# Designing a minibinder for bacterial pyridoxal phosphate homeostasis protein

The starting design is a 73-residue minibinder that rests its first and third helices against a bacterial pyridoxal phosphate homeostasis protein. Every structure and outcome here is a computed prediction, untested by experiment.

Target: MTHDTDTEALAALDRRYARVLAAIDAACARAGRSPDEVTLVAASKTVAPEVLGHLVARGHRVFGENRVQEAAAKWPRVRPALPRELRLIGPLQTNKVRDAVRSFDVIESVDREKLVAALGREQDAQGRAVRMLVQVNIGGEQQKSGCPVERADALIERARGHYGLAVDGIMGIPPHGTDPRPHFRSLAAIARRNGLGVVSMGMSGDFDVAIAEGATHVRVGSAVFGPRVPPSDRPAATGAHR

Starting binder: RVITLDEIDDFANEFEKKYIDENGYSLEDLAKEYGIDESDSIYDDVDNGNTMNFLRSFADKLGIDELYELVYN

A model of the two together, with the target as the first chain:
């Protein structure tokens, strides 16, 4: 009974995954692009290790996590233990940089010089190179993550030049409820004028538009993993960080 | 006034040190103390355990002076 439920849930996961891949392929075809130009980042926040292992066993290799501590706790438990790329797509506090450099291959959420400096110091200390994207607050929304648009070029140059760090590209999240196309176009333009090849933009509802505007990485969560199960039985937060 | 990205990082680091590391207090405990329930849009940041986003939203709702008092006093 439990085994049958797990089997149906995994079959549903496979159907959703195949559907997302087909939608990406179709969007690439419409844009005159090869599917090889676009990477699906499976956004796996709150997803159990067993579910992640199923996708890894099926050949998927690129995952996005929102929280450093969740990723550090869960990814060592994922089986099979095949090589995969972990990308931090959520905000990064400087006090978590050590664990982030240990756990991630790419930090997509770099949005301030203080964080650039902390990442540089920590990768030197660990002897481990971490690639990064500069996150831009492309909608100009107050109280949102992301470097202000007018400061993005300077932060990129500062990270690459002064700090000598590996900046692969840029990331952005347009405002909810607006046409994302102008924002995707602006993100691509920032990447292009800075000579950057990676443009991480587009999520479950708009990755087809993002692909048309030049996205190289699309971040898809619930369209792959289904609706999240509420944490109704999750222990209280006491001791979460003791 | 607008909290800078560096400032919210500092607030989050000090908040976690003061409340979580030393006392086991949580974002859920803070939300309860200030009357923030599941119907408030801020509560998504409590569920996600994202301190910077929660404190940003806290300051938008209750004011930066209240955030300063929370973290430093």
């Amino acid at each position: 009974m439990t085994h049958d439920t797990d089997t149906e849930a995994l079959a549903a996961l496979d159907r959703r995954y195949a559907r997302v891949l087909a939608a990406i392929d179709a969007a690439c075809a419409r844009a005159g692009r090869s599917p090889d130009e676009v990477t699906l980042v499976a956004a796996s926040k709150t997803v159990a290790p067993e579910v992640l292992g199923h996708l890894v066993a099926r050949g998927h290799r690129v995952f996005g996590e929102n929280r450093v501590q969740e990723a550090a706790a869960k990814w060592p438990r994922v089986r099979p233990a095949l090589p995969r790329e972990l990308r931090l797509i959520g905000p990064l506090q400087t006090n978590k940089v050590r664990d982030a450099v240990r756990s991630f291959d790419v930090i997509e959420s770099v949005d301030r010089e203080k964080l650039v400096a902390a990442l540089g110091r920590e990768q030197d200390a660990q002897g481990r190179a971490v690639r990064m994207l500069v996150q831009v607050n492309i909608g100009g929304e107050q109280q949102k993550s992301g470097c202000p648009v007018e400061r993005a070029d300077a932060l990129i140059e500062r990270a690459r030049g002064h700090y000598g760090l590996a900046v692969d590209g840029i990331m952005g999240i347009p405002p909810h409820g607006t046409d994302p196309r102008p924002h995707f176009r602006s993100l691509a333009a920032i990447a292009r004028r800075n000579g950057l090849g990676v443009v991480s933009m587009g999520m479950s509802g708009d990755f087809d538009v993002a692909i048309a505007e030049g996205a190289t990485h699309v971040r898809v969560g619930s369209a792959v993993f289904g609706p999240r199960v509420p944490p109704s039985d999750r222990p209280a937060a006491t001791g979460a960080h003791r | 006034r607008v909290i800078t990205l560096d400032e919210i990082d500092d607030f989050a680091n000090e908040f976690e040190k003061k409340y979580i590391d030393e006392n086991g207090y949580s974002l859920e405990d803070l939300a309860k103390e200030y009357g923030i329930d599941e119907s408030d849009s801020i509560y998504d940041d409590v569920d996600n355990g994202n301190t910077m986003n929660f404190l940003r939203s806290f300051a938008d709702k209750l004011g930066i002076d209240e955030l300063y008092e929370l973290v430093y006093n």

Along binder helix 1, Leu5, Asp9, Asn13 and Glu16 meet a polar target surface that includes Gln93 through Lys96 and Arg112. From helix 3, Met52 lies against the target's Pro91, while Arg56 and Asp60 touch the target's Gln143. Each mutant is made from, and compared with, the best design so far, called the template.

1. If you tried E16D in the binder, what would you anticipate for binding? Result: a large predicted decline. In helix 1, Glu16 hydrogen-bonds to the target's Gln93 and forms a salt bridge with its Lys96. The mutant cannot be placed reliably. Aspartate keeps the charge but is one carbon shorter, so reach may matter in this particular pose.

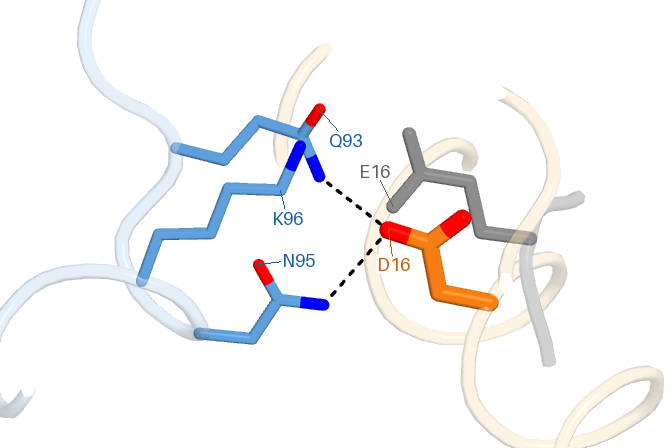
E16D near target Gln93 and Lys96, with the old side chain gray, the new one orange and target residues blue. Only one of the repeated predictions is pictured each time, with dashes for its possible hydrogen bonds; the text goes by what most predictions agree on, which may be fewer bonds.

2. Is R56N going to bind the target worse? Result: no, it is predicted to bind better, and it becomes the template. Arg56 in helix 3 leans on the target's Gln143 and Lys144, whereas asparagine hydrogen-bonds to that glutamine. The pose shifts, and binder Asn50 gains hydrogen bonds to the target backbone at Asn66 and Pro91. Removing a positive charge beside a lysine may also help.

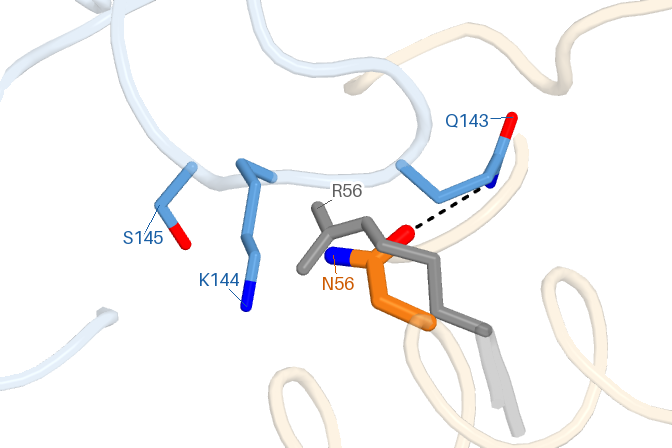
R56N beside target Gln143, Lys144 and Ser145.

3. Would you keep I3L or drop it? Result: either way, since predicted binding hardly moves. The template retains Ile3. Although the pose shifts, this loop position bonds to the target's Gln143 through its backbone, which both residues can do.

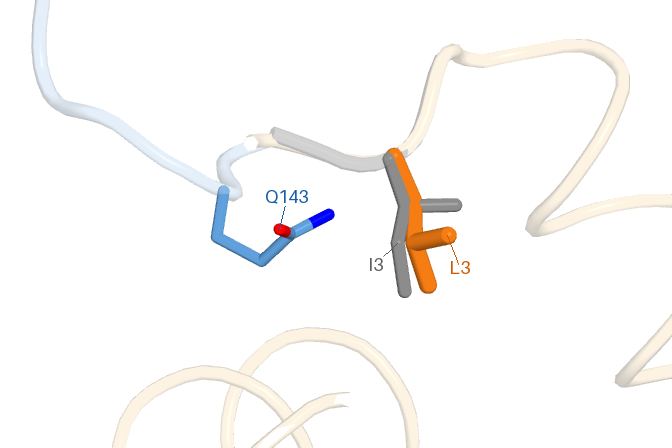
I3L beside target Gln143.

4. Is V2H/D44Q/G49Y/M52V likely to gain or lose affinity? Result: it is predicted to lose a great deal. In the template, Val2 touches target Gln142, the Gly49 backbone bonds to target Arg67, Met52 covers target Pro91 and Gln93, and Asp44 has no lasting partner. No dependable pose emerges, and the blame cannot be assigned to one change.

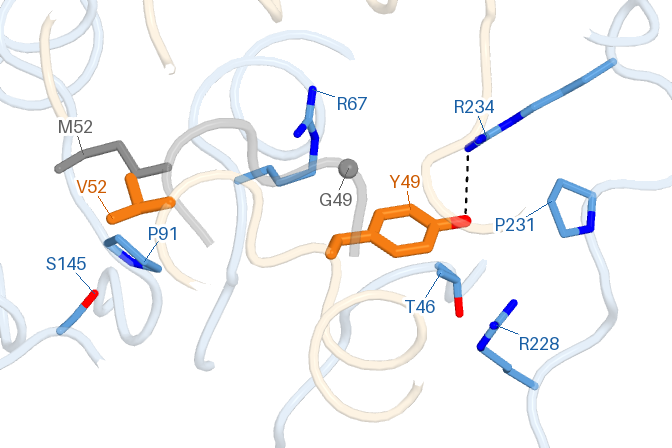
G49Y and M52V, with target residues including Arg67 and Pro91.

5. What would you anticipate from D9Y/D44Y/D45Y/T51Q? Result: a steep decline in predicted binding, with no trustworthy pose. Binder Asp9 hydrogen-bonds to target Thr94 and pairs with target Arg112, while the other three positions make little contact. Losing that carboxylate is a plausible cause, though this mutant does not isolate it.

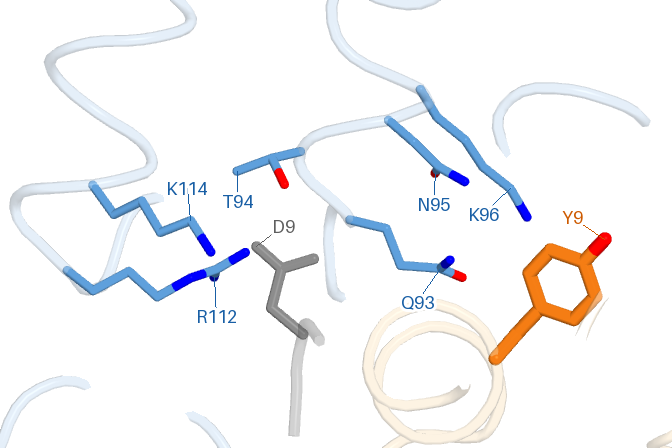
D9Y laid onto the earlier pose, near target Thr94, Arg112 and Lys114.

6. Will D44K bind worse? Result: yes, worse in the prediction. Asp44 sits in a binder loop without a steady partner, but lysine there comes close to the target's Lys144. Repulsion between the like charges probably explains the loss.

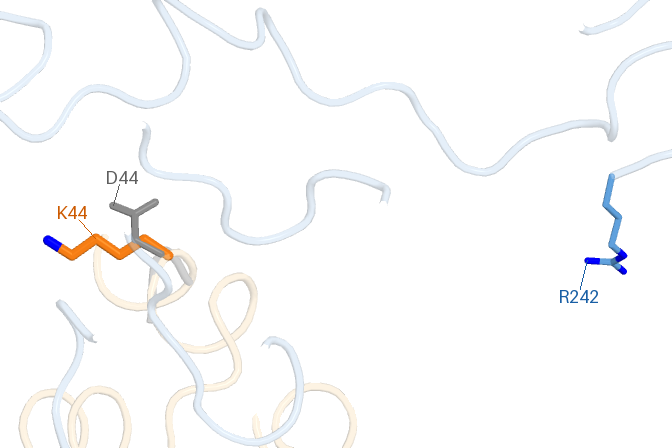
D44K shown with target Arg242.

7. Would you keep M52E or drop it? Result: drop it, as modelled binding suffers badly. Met52 in helix 3 rests on the target's Pro91 and Gln93, and the mutant finds no convincing placement. A charged group is costly to bury, so glutamate likely suits the proline ring poorly.

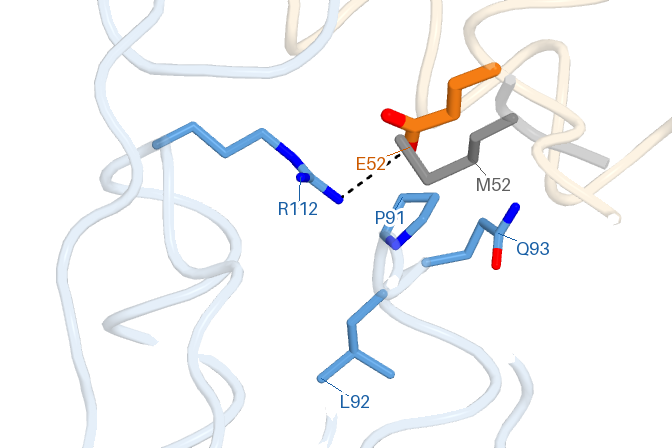
M52E near target Pro91, Leu92 and Gln93.

8. Should D9E gain or lose affinity? Result: it is expected to lose affinity. Glutamate in helix 1 keeps the hydrogen bonds to target Thr94 and the salt bridge to target Arg112, but no longer packs against that arginine. The pose shifts, and binder Asn13 stops resting on target Asn95. The extra carbon seems to disturb a close fit.

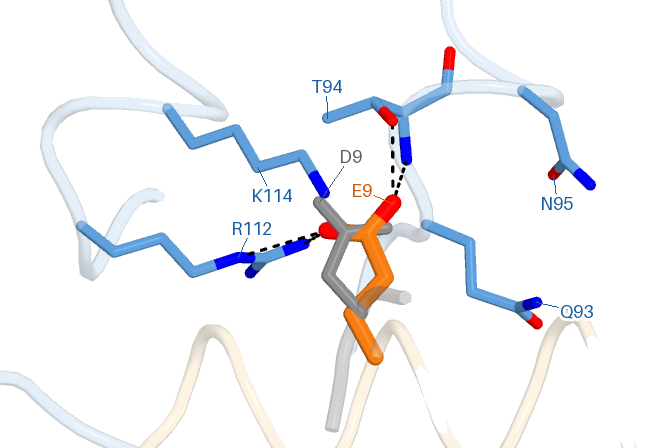
D9E among target Thr94, Asn95 and Arg112.

9. If you tried V2T/E16M/Y43M/N50H, what would happen to binding? Result: a large computed decline, leaving the pose uncertain. The binder gives up the Glu16 charge facing target Lys96 and the Asn50 amide that bonds to the target backbone. Either could matter, but neither can be separated from the loop changes at Val2 and Tyr43.

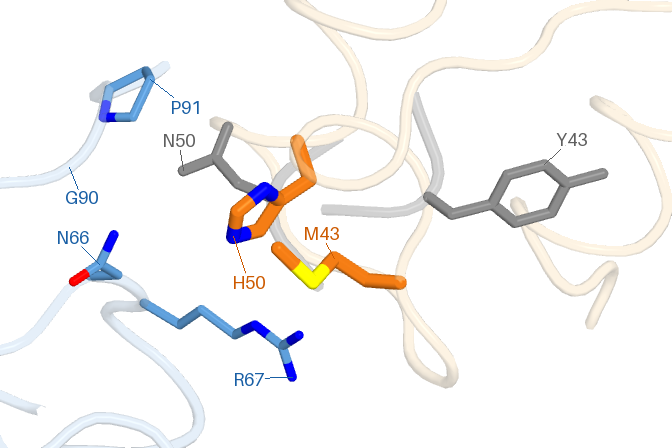
N50H and Y43M, with target Asn66, Arg67, Gly90 and Pro91.

10. Is D47E going to bind worse? Result: no, about equally by prediction, and the template stands. Either acid in this binder loop forms a salt bridge with the target's Arg228. Glutamate adds packing and a backbone hydrogen bond there, without evident benefit.

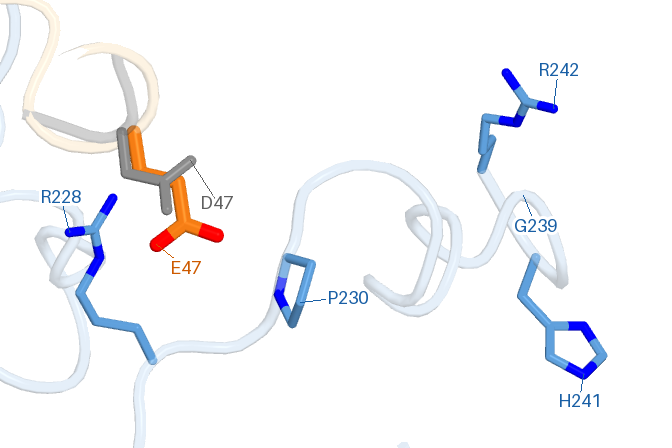
D47E with target residues including Arg228 and Pro230.

11. Is L5Y one to keep or drop? Result: drop it, because predicted binding falls sharply. Leu5 in helix 1 nestles against the target's Asp111 and Arg112, while tyrosine lies on the target's Ser145 instead. In the shifted pose, binder Asn56 gains a hydrogen bond, but Val2, Ile3 and Asn50 lose contacts. The ring is probably too bulky for leucine's place.

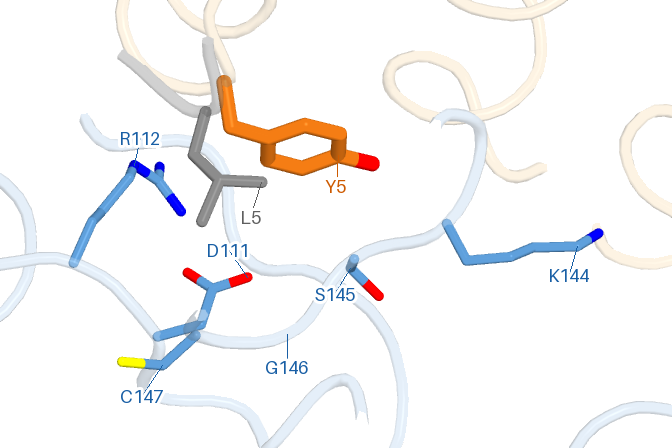
L5Y near target Asp111, Arg112 and Ser145.

12. Is D45Y likely to gain or lose affinity? Result: it is predicted to gain, and it becomes the template. Binder Asp45 has no lasting contact, whereas tyrosine reaches from the loop onto the target's Ile173 and Met203. The pose adjusts, bringing binder Tyr43 against target His176. Covering this nonpolar patch plausibly supplies the gain, and suggests D45Y was not the trouble in mutant 5.

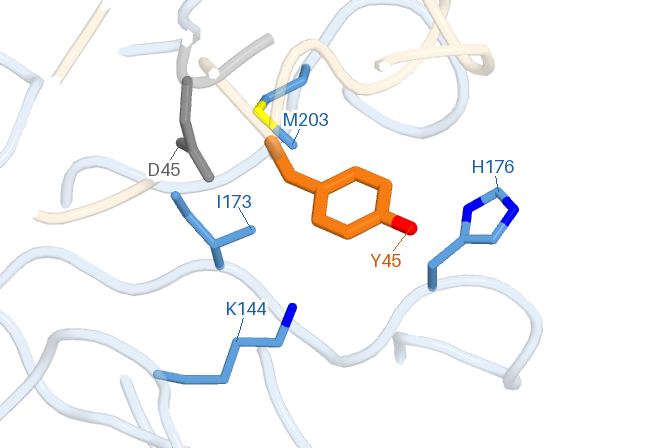
D45Y near target Ile173, His176 and Met203, with the old binder laid onto the new pose.

13. What outcome would you anticipate for T51R? Result: a severe drop in predicted binding. Thr51 in helix 3 only grazes the target's Gln93, yet arginine leaves no reliable pose. That light contact explains little, though a long cation may be unwelcome near the target's Lys96.

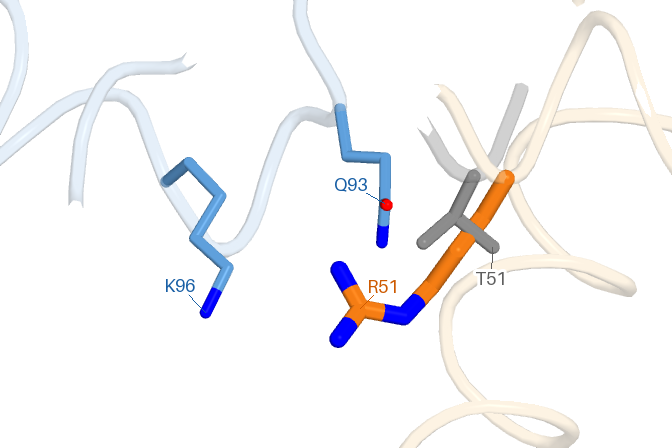
T51R near target Gln93 and Lys96.

14. Will E16R bind the target worse? Result: yes, far worse as modelled, with no settled placement. Binder Glu16 still pairs with target Lys96 and bonds to target Gln93 in the template. Reversing its charge presumably turns attraction to the lysine into repulsion.

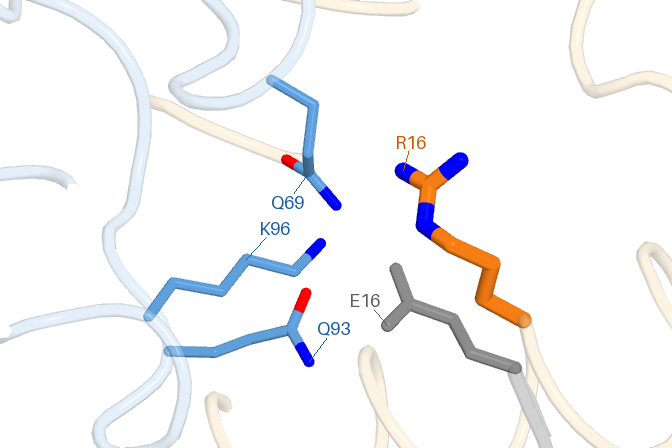
E16R laid onto the earlier pose, near target Gln69, Gln93 and Lys96.

15. Would you keep I3L/E16D/Y43M/D60V or drop it? Result: keep it, since predicted binding improves, and all four changes enter the template. Binder Leu3 packs and makes a backbone hydrogen bond at target Gln143, which Ile3 was by now only brushing. Val60 touches that glutamine as Asp60 did. Met43 trades tyrosine's packing on target His176 and Met203 for a backbone bond to target Lys45. Asp16 preserves glutamate's contacts despite its showing in mutant 1, perhaps because the shifted pose suits a shorter acid. No single change can claim the credit.

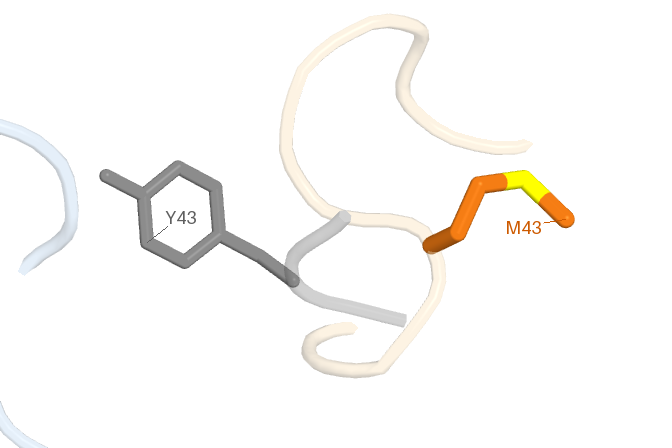
Y43M, with the old binder laid onto the new pose and no target residue near enough to draw.

16. Should L3I/L5Q/Y45D/N56Y gain or lose affinity? Result: it is expected to lose heavily. Binder Ile3 scarcely reaches target Gln143, and Asp45 abandons tyrosine's patch around target Ile173 and Met203. Gln5 swaps leucine's packing for hydrogen bonds, while Tyr56 lacks asparagine's bond to target Gln143. New polar contacts elsewhere apparently cannot offset the combined losses.

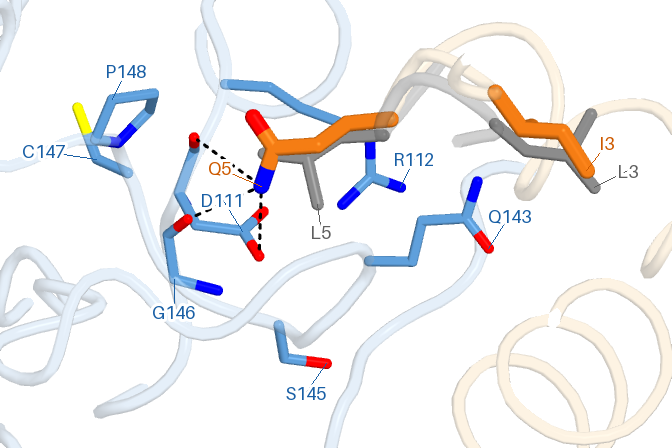
L5Q and L3I, with target residues including Asp111, Gln143 and Gly146.

17. If you tried G24Q/K32H/G49E/A59H, what would you anticipate? Result: a large decline in computed binding, without a credible pose. Binder Ala59 rests on target Gln143, while Gly24, Lys32 and Gly49 make little or no contact. The contacts leave the cause unclear, although replacing loop glycines can strain a backbone.

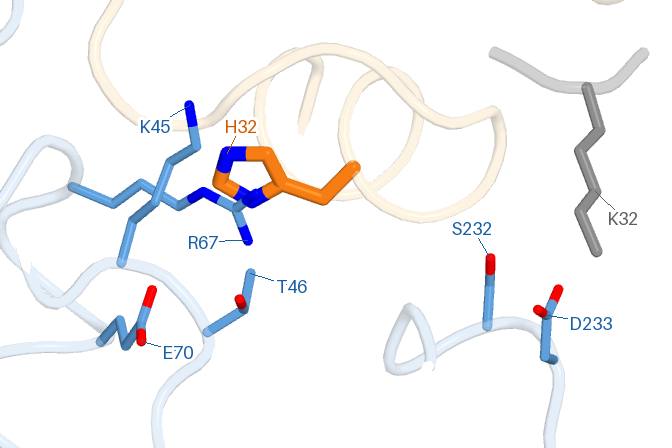
K32H laid onto the earlier pose, with target residues including Arg67 and Ser232.

The best design overall is mutant 15, which carries I3L/E16D/Y43M/D45Y/R56N/D60V and is predicted to bind far better than the start.

Final binder: RVLTLDEIDDFANEFDKKYIDENGYSLEDLAKEYGIDESDSIMDYVDNGNTMNFLNSFAVKLGIDELYELVYN

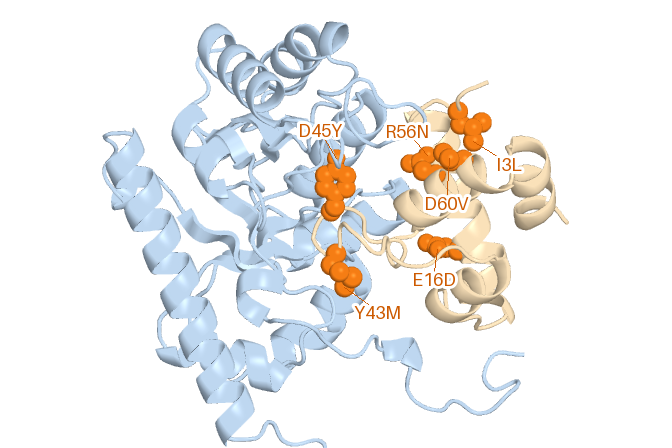
The final complex, with the target pale blue, the binder pale orange and side chains that differ from the start as orange spheres.

The predictions favor an acidic first helix facing the target's Lys96, Arg112 and Lys114. On the binder, that means aspartate at position 9 and an acid at 16, whose best length depends on context, with Asn13 hydrogen-bonding between them. They also favor nonpolar packing: Leu5 against target Asp111 and Arg112, Met52 on target Pro91, and Tyr45 over target Ile173 and Met203. Small amides suit binder positions 50 and 56, where they bond to the target's backbone and its Gln143, respectively.

The same predictions argue against positive charge at binder positions 16, 44 and 51, an acid at 52, and a bulky ring at 5.